Researcher: The target is a DUF4325 domain-containing protein from Leuconostoc: MIVYVHDIVEDSFSPIFGKLLWQEVEKNGNVVRESEITLDFYGIDGFTTLFFNAMFIEIKEKYAKEQALKIIDKIIIKNIGDNDVKTFYRSQRGIKSKIDPENV

The starting binder is a nanobody, numbered sequentially along its chain: QVQLQESGGGLVQSGGSLRLSCAASRNIDPFNSFGWYRQAPGNQRELVASIFKDGRIVYVDSVKGRFTISRDIAENTVYLQMNSLNPEDTAVYYCKGVEWTGGRKSEYWGKGTQVTVSS

Predicted starting complex, target first:
Amino acid sequence: MIVYVHDIVEDSFSPIFGKLLWQEVEKNGNVVRESEITLDFYGIDGFTTLFFNAMFIEIKEKYAKEQALKIIDKIIIKNIGDNDVKTFYRSQRGIKSKIDPENV
Amino acid sequence: QVQLQESGGGLVQSGGSLRLSCAASRNIDPFNSFGWYRQAPGNQRELVASIFKDGRIVYVDSVKGRFTISRDIAENTVYLQMNSLNPEDTAVYYCKGVEWTGGRKSEYWGKGTQVTVSS
Repeated sequence: MIVYVHDIVEDSFSPIFGKLLWQEVEKNGNVVRESEITLDFYGIDGFTTLFFNAMFIEIKEKYAKEQALKIIDKIIIKNIGDNDVKTFYRSQRGIKSKIDPENV
Repeated sequence: QVQLQESGGGLVQSGGSLRLSCAASRNIDPFNSFGWYRQAPGNQRELVASIFKDGRIVYVDSVKGRFTISRDIAENTVYLQMNSLNPEDTAVYYCKGVEWTGGRKSEYWGKGTQVTVSS
């Protein structure tokens, strides 16, 4: 599935939009059954760790450890700027460590 | 291009109400979203509420149930009704408009209006 981030969020820094981004992903399809979940960042930049942390927390809170990690690994980011790529993966590493501190 | 002008700010006692207006210099129907943001001294600017073209409305938890965002396309105006105000709501309030044209994002900000809530 593909989700266009600029259709969902008004800004790239408010945590509530990170949360709502993932809620919209869940509305678009069954994230457990999908092979890939593409987030397309065309036309939007300046993302914060607060934004991506809020998105990843939605996954951590809804799914058991093994399933949450599998879902996170399905996320493909497209059309994202270099600094935002770094921020995304910093947040991803952080949430994975919280989900499974022994198997990061 | 658009100019956004906020009005309706002022001094109000705790528990009081204010209605902020954001008048746009042209038709607001094409805009993807409008948002109200606020900035208190020493703090970063933060989201308060957003309204999207499709009618979706977003509030931050600290204002949910007390504030209402709305728009009047005929008047080219976006509103923020603020009820049950408390001193923590004291800030400069900014209107923001977001428009997408030809795959380009344009963000427009008003100059802000001061809201001061006394205890």

Modeller: All the structures and outcomes here come from prediction, and none from laboratory measurement.

Researcher: Does the F52→N variant bind the target more tightly than the starting design?

Modeller: No, predicted binding is weaker. F52, in the binder's CDR2, rests against target I8, V9, E10 and F17, whereas the smaller, polar asparagine only grazes E10. Binder S33, Y37 and the G35 backbone also lose their hydrogen bonds to E10, so the ring may help seat that glutamate. The starting design remains the current lead.

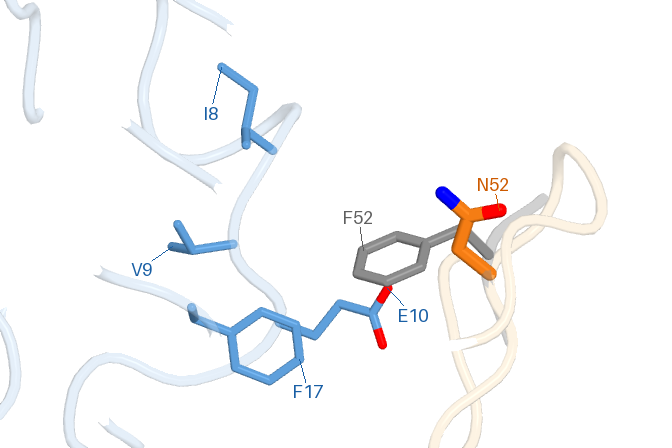
F52→N, with the old side chain in gray, the new one in orange and target I8, V9, E10 and F17 in blue. Throughout, dashed lines are the polar contacts of just the one model drawn; only those that persist from model to model count as bonds in the text.

Researcher: Does R56→F raise, lower or preserve binding?

Modeller: It lowers predicted binding sharply. R56, also in CDR2, lies against target I8 and hydrogen-bonds to the backbone of D7 and I8. A phenyl ring cannot donate those bonds, which may be why the variant finds no reliable placement on the target. Arginine stays.

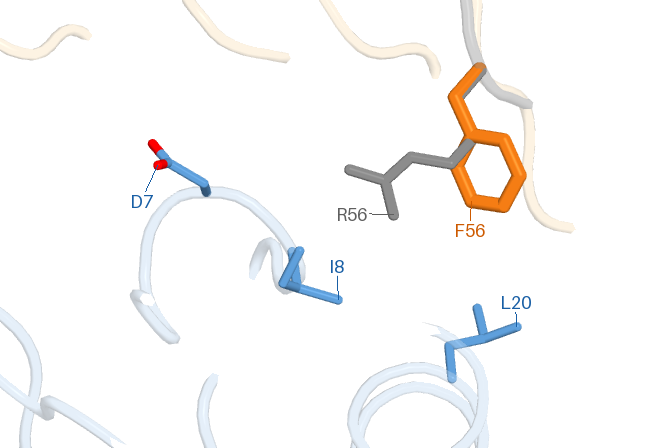
R56→F overlaid on the earlier design's pose, beside target D7, I8 and L20.

Researcher: Would F52→Y bind more weakly than the current lead, or more strongly?

Modeller: Much more weakly, the prediction says, and the binding geometry becomes uncertain. Tyrosine adds just a hydroxyl to the ring that meets target I8, V9, E10 and F17. There may be no room or partner for that group at the ring's tip, so the change is dropped.

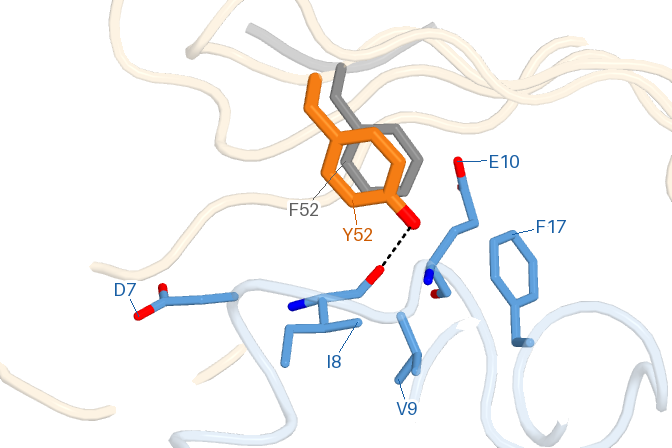
F52→Y near target D7, I8, V9, E10 and F17.

Researcher: Would you expect K105→L to destabilise the complex?

Modeller: No, the complex is predicted to be stabilised. The CDR3 lysine only brushes target G43 and I44. Leucine settles against target H6 and I44, and its backbone hydrogen-bonds to the backbone of G43. The nonpolar contact and main-chain pairing seem to outweigh the bonds lost from binder S33 and Y37 to target E10, and from the binder's G103 backbone to target Y42. This variant becomes the current lead.

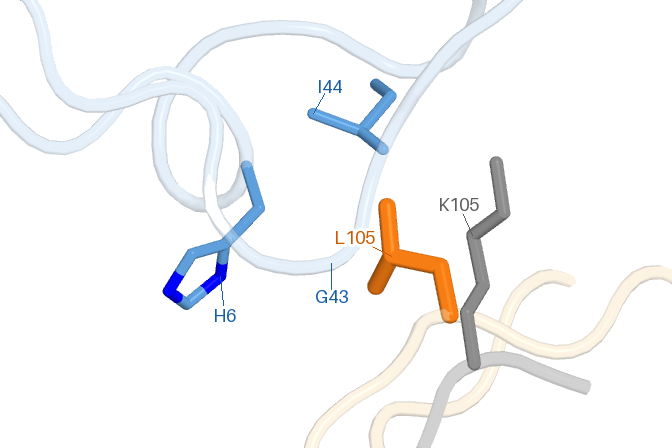
K105→L beside target H6, G43 and I44.

Researcher: After R56→L, does the binder hold the target more or less avidly?

Modeller: Far less avidly in the model, with no convincing docked arrangement. Leucine could in principle lie against target I8, but its side chain cannot replace arginine's hydrogen bonds to the D7 and I8 backbone. As with phenylalanine, nonpolar bulk seems insufficient, and R56 is kept.

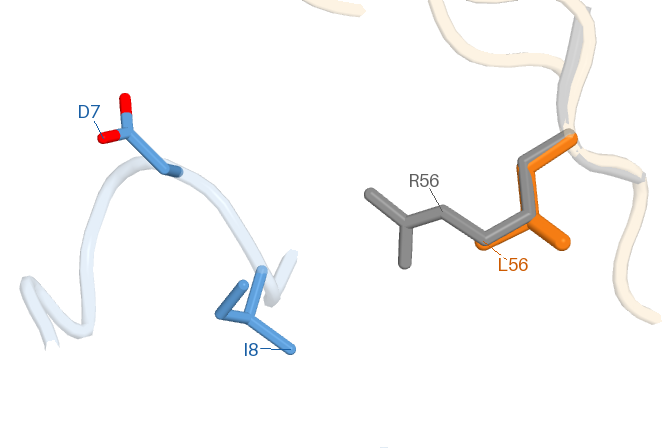
R56→L superimposed on the earlier design's pose, with target D7 and I8.

Researcher: Is F52→H affinity-enhancing, affinity-reducing or affinity-neutral?

Modeller: Strongly affinity-reducing, as predicted, and the binder's position is left in doubt. Histidine keeps a flat ring, but a smaller, more polar one. It may cover target I8, V9 and F17 poorly without reaching a compensating polar partner. The current lead keeps its phenylalanine.

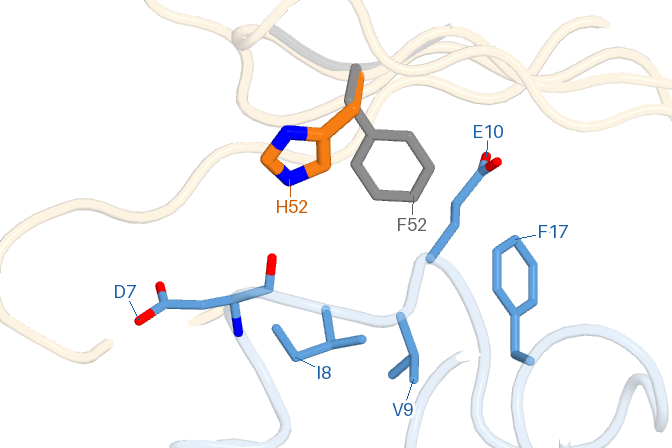
F52→H placed on the earlier design's pose, near target D7, I8, V9, E10 and F17.

Researcher: Does the S50→D variant bind more tightly than the current lead?

Modeller: No, computed binding is far weaker, and no dependable pose emerges. The hydroxyl of S50 in CDR2 hydrogen-bonds to target E10. Aspartate would take away that donor and set one negative charge beside another, a likely source of repulsion. Serine stays.

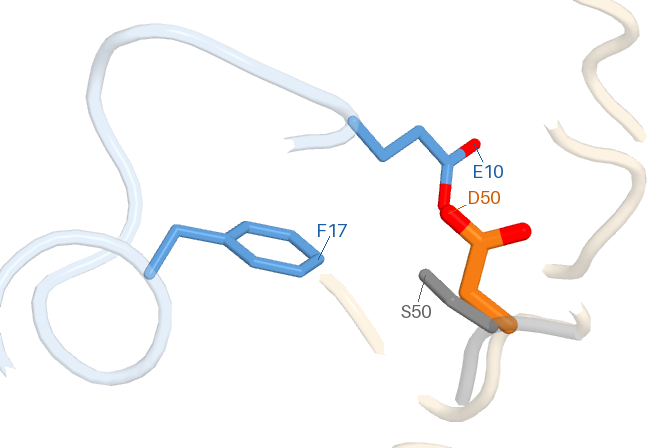
S50→D laid onto the earlier design's pose, with target E10 and F17.

Researcher: Will F34→L raise, lower or preserve binding?

Modeller: It lowers predicted binding. At this CDR1 position, phenylalanine and leucine alike make only glancing contact with target E10, so direct contacts don't explain the result. Binder L47 does lose its contact with target S14, which could reflect a shift within the nanobody. F34 is retained.

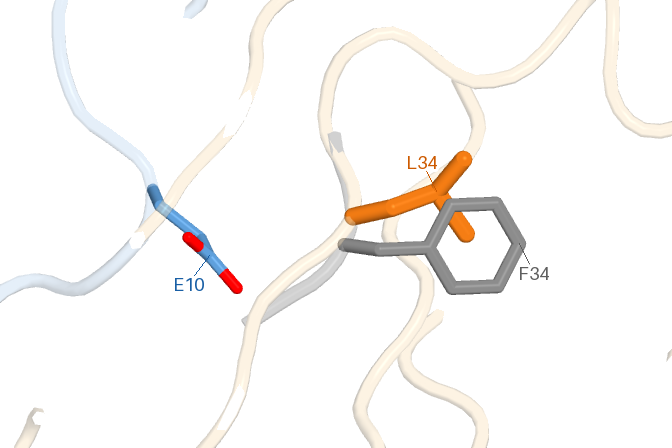
F34→L near target E10.

Researcher: Would S33→E make binding weaker or stronger?

Modeller: Much weaker, according to the model, which cannot place this variant with confidence. S33 in CDR1 sits directly against target E10. Glutamate is both larger than serine and negatively charged, so crowding and repulsion could each contribute. The current lead stands.

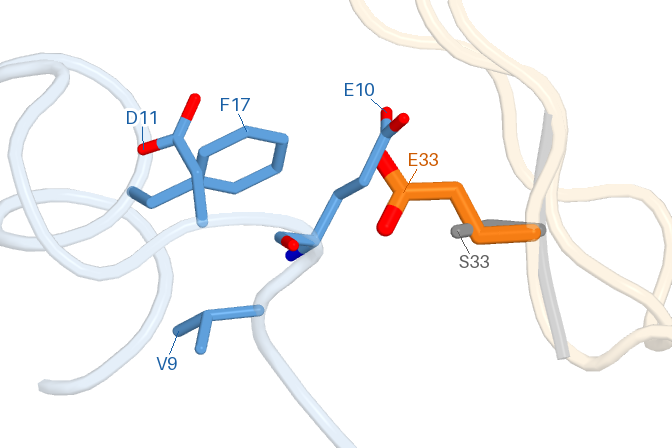
S33→E overlaid on the earlier design's pose, among target V9, E10, D11 and F17.

Researcher: Do you expect V58→A to destabilise the complex?

Modeller: No, predicted stability stays about the same. The CDR2 valine contacts a hydrophobic patch of target I16, F17 and L20, while alanine just skims I16 and L20. Meanwhile, binder S50 comes up against F17 and binder Y37 regains its hydrogen bond to target E10, perhaps making up the difference. With no clear gain, valine stays.

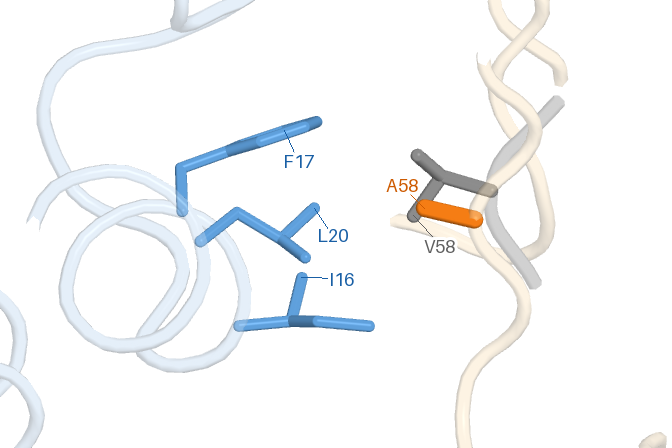
V58→A facing target I16, F17 and L20.

Researcher: With K96→D, is the target bound more or less avidly?

Modeller: Far less avidly, the prediction suggests, with no trustworthy pose. K96, at the base of CDR3, hydrogen-bonds to the backbone of target E10. Aspartate is shorter, lacks the donor and would bring negative charge toward target E10 and D11, any of which could account for the loss. Lysine is kept.

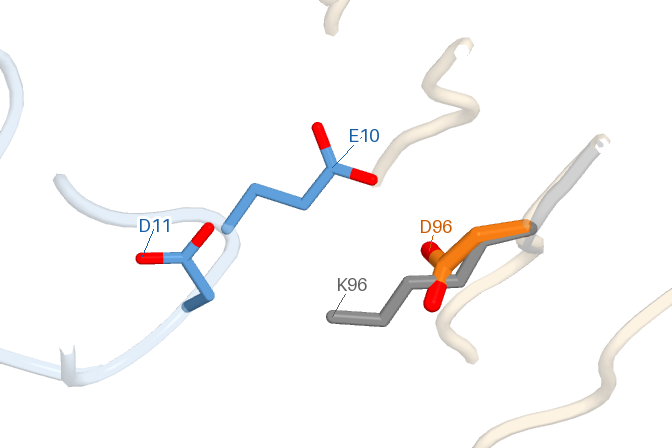
K96→D superimposed on the earlier design's pose, beside target E10 and D11.

Researcher: How would you categorise the effect of L105→E on affinity?

Modeller: As predicted to reduce it. Glutamate still lies against target I44, but leucine's contact with H6 and its main-chain bond to G43 are gone. Both lysine and glutamate do worse than leucine here, suggesting that a nonpolar side chain best seats this part of CDR3. Leucine remains.

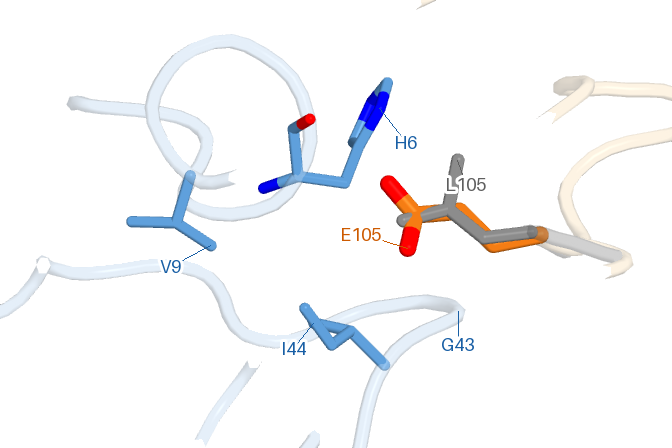
L105→E with target H6, V9, G43 and I44.

Researcher: Does the F52→R variant bind more tightly than the current lead?

Modeller: Yes, it is predicted to bind more tightly. Arginine gives up the ring's packing on target I8, V9 and F17, but stays against E10 and hydrogen-bonds to the backbone of D7 and I8. Binder R56 now forms a salt bridge with E10, and binder S33 recovers its hydrogen bond to it. The binder's G35 backbone bond and Y37 packing with E10 are lost, as is L47's contact with target S14.

Arginine's reach and positive charge probably suit this acidic stretch in a way that asparagine, tyrosine and histidine cannot. The variant becomes the current lead.

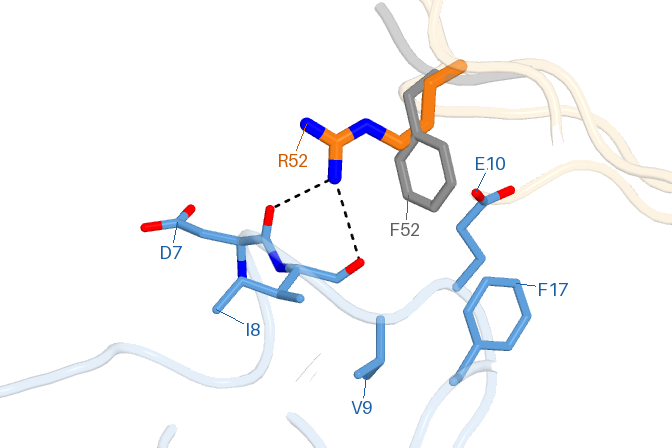
F52→R among target D7, I8, V9, E10 and F17.

Researcher: With R52 in place, does R56→L raise, lower or preserve binding?

Modeller: It lowers computed binding greatly. R56 now provides a hydrogen bond to the backbone of target I8 and the salt bridge with E10, while leucine makes no lasting contact with the target. The arginine at binder position 52 apparently cannot cover for it, so both arginines stay.

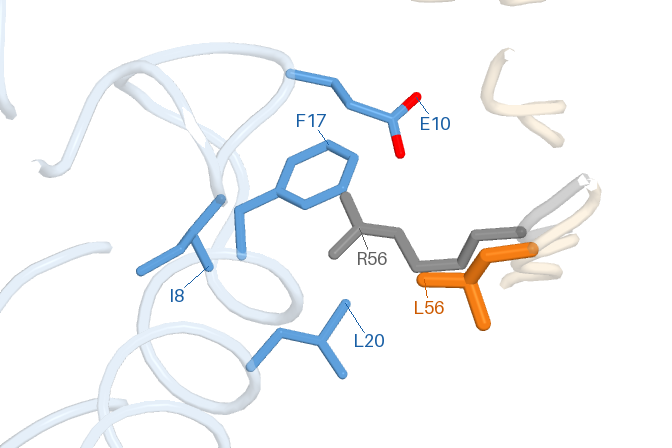
R56→L near target I8, E10, F17 and L20.

Researcher: And would R56→I bind more weakly or more strongly?

Modeller: Much more weakly, by prediction. Isoleucine forms no stable contact in place of arginine's bonds to target I8 and E10, and binder R52 also loses its hydrogen bond to the backbone of target D7. Every hydrophobic replacement tried at 56 fares badly, which points to a need for a long hydrogen-bond donor. The current lead is unchanged.

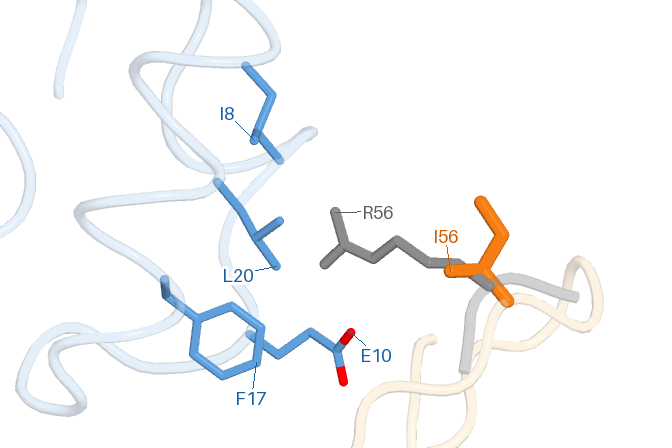
R56→I near target I8, E10, F17 and L20.

Researcher: Would you expect K53→R to destabilise the complex?

Modeller: No, modelled stability is essentially the same. Neither lysine nor arginine at this CDR2 position keeps in touch with the target, and the swap preserves the charge, so there is probably little for it to affect. Lysine stays.

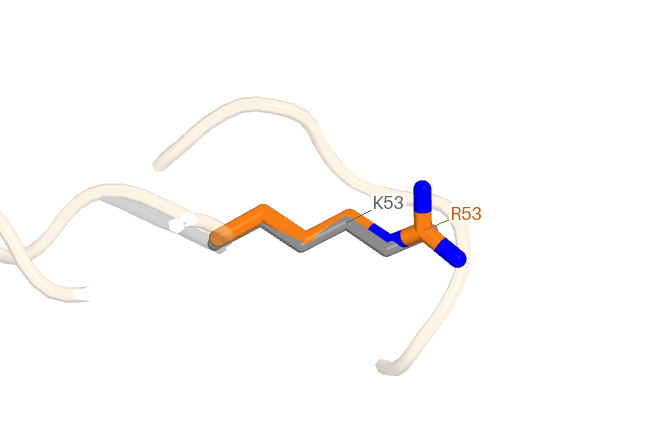
K53→R, with no target residue close enough to be drawn.

Researcher: After S33→I, does the binder hold on more or less avidly?

Modeller: Much less avidly in the prediction, and its placement becomes unreliable. In the current lead, serine both touches and hydrogen-bonds to target E10. Isoleucine removes the hydroxyl and adds branched bulk. Since glutamate also does badly here, the position seems to need a small donor, and S33 is kept.

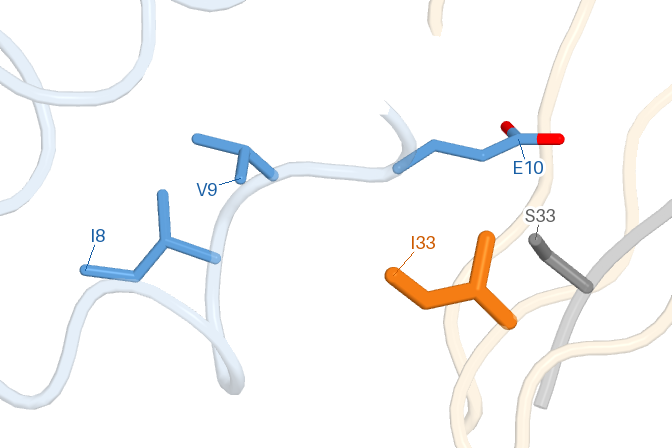
S33→I beside target I8, V9 and E10.

Researcher: Does E107→S enhance affinity, reduce it or leave it alone?

Modeller: It enhances predicted affinity. The CDR3 glutamate sits at the fringe of target E10 and D11, and serine makes no persistent target contact, so no new bond explains the gain. A plausible reason is that removing a negative charge eases repulsion from those acidic residues. This variant is now the current lead.

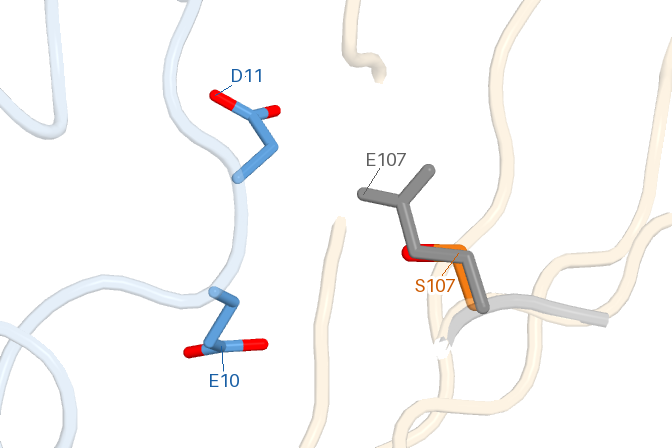
E107→S near target E10 and D11.

Researcher: Does the K96→R variant bind more tightly than the current lead?

Modeller: No, predicted binding is essentially unchanged. Arginine keeps lysine's hydrogen bond to the backbone of target E10 and adds contact with D11, while binder L105 gains contact with target H6. Those additions bring no clear benefit, so lysine stays. Set against the aspartate result, this suggests that either long, positive donor will serve.

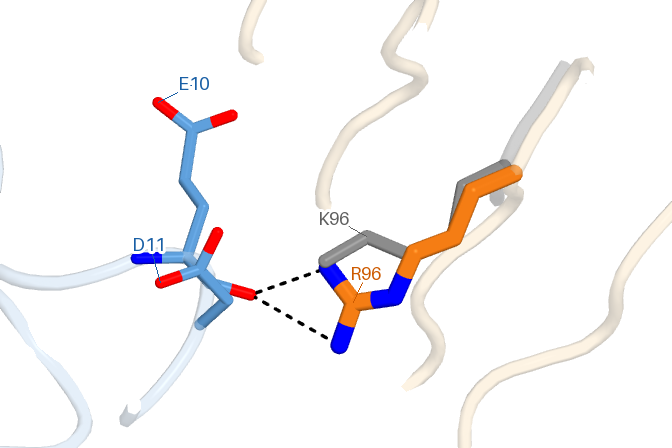
K96→R beside target E10 and D11.

Researcher: Which design comes out best overall?

Modeller: The one carrying K105→L, F52→R and E107→S. It is predicted to bind far better than the starting design, with a confidently modelled interface.

Its sequence is: QVQLQESGGGLVQSGGSLRLSCAASRNIDPFNSFGWYRQAPGNQRELVASIRKDGRIVYVDSVKGRFTISRDIAENTVYLQMNSLNPEDTAVYYCKGVEWTGGRLSSYWGKGTQVTVSS

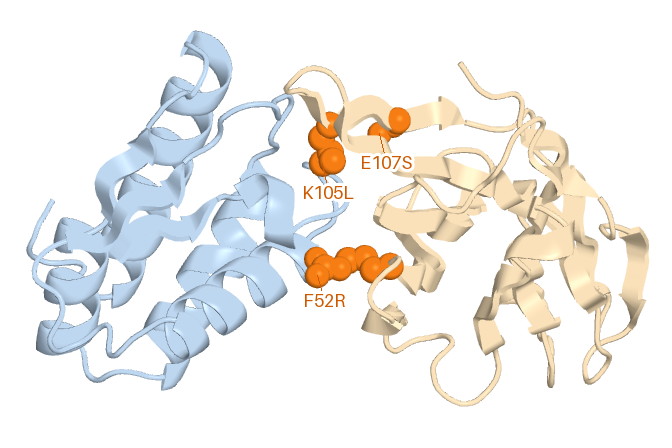
The whole final complex, with the target in pale blue, the binder in pale orange and the side chains that differ from the start as orange spheres.

Researcher: What does this target want from a binder?

Modeller: Above all, the predictions favor hydrogen-bond donors and positive charge around target E10 and the neighbouring backbone. Binder S33 and S50 offer small hydroxyls to E10. R52 reaches the backbone of target D7, while R56 bonds to the backbone of I8 and pairs with the charge of E10. Binder position 96 can use lysine or arginine to reach the E10 backbone.

Around that polar centre, they favor leucine at binder position 105, lying against target I44 and pairing main chains with G43. The final model also has binder W100 against target H6, Y42 and G43, binder R104 in a salt bridge with target D45, binder Y37 and W109 against target F13, and binder L47 against target F17, though no variant tests those binder positions. Binder 58 tolerates alanine, and 53 takes either lysine or arginine.

The predictions argue against acidic side chains at binder positions 33, 50, 96, 105 and 107, hydrophobic replacements for R56 and extra bulk at 33. They also disfavor leucine in place of F34, and asparagine, tyrosine or histidine at 52, where phenylalanine is workable and arginine does best.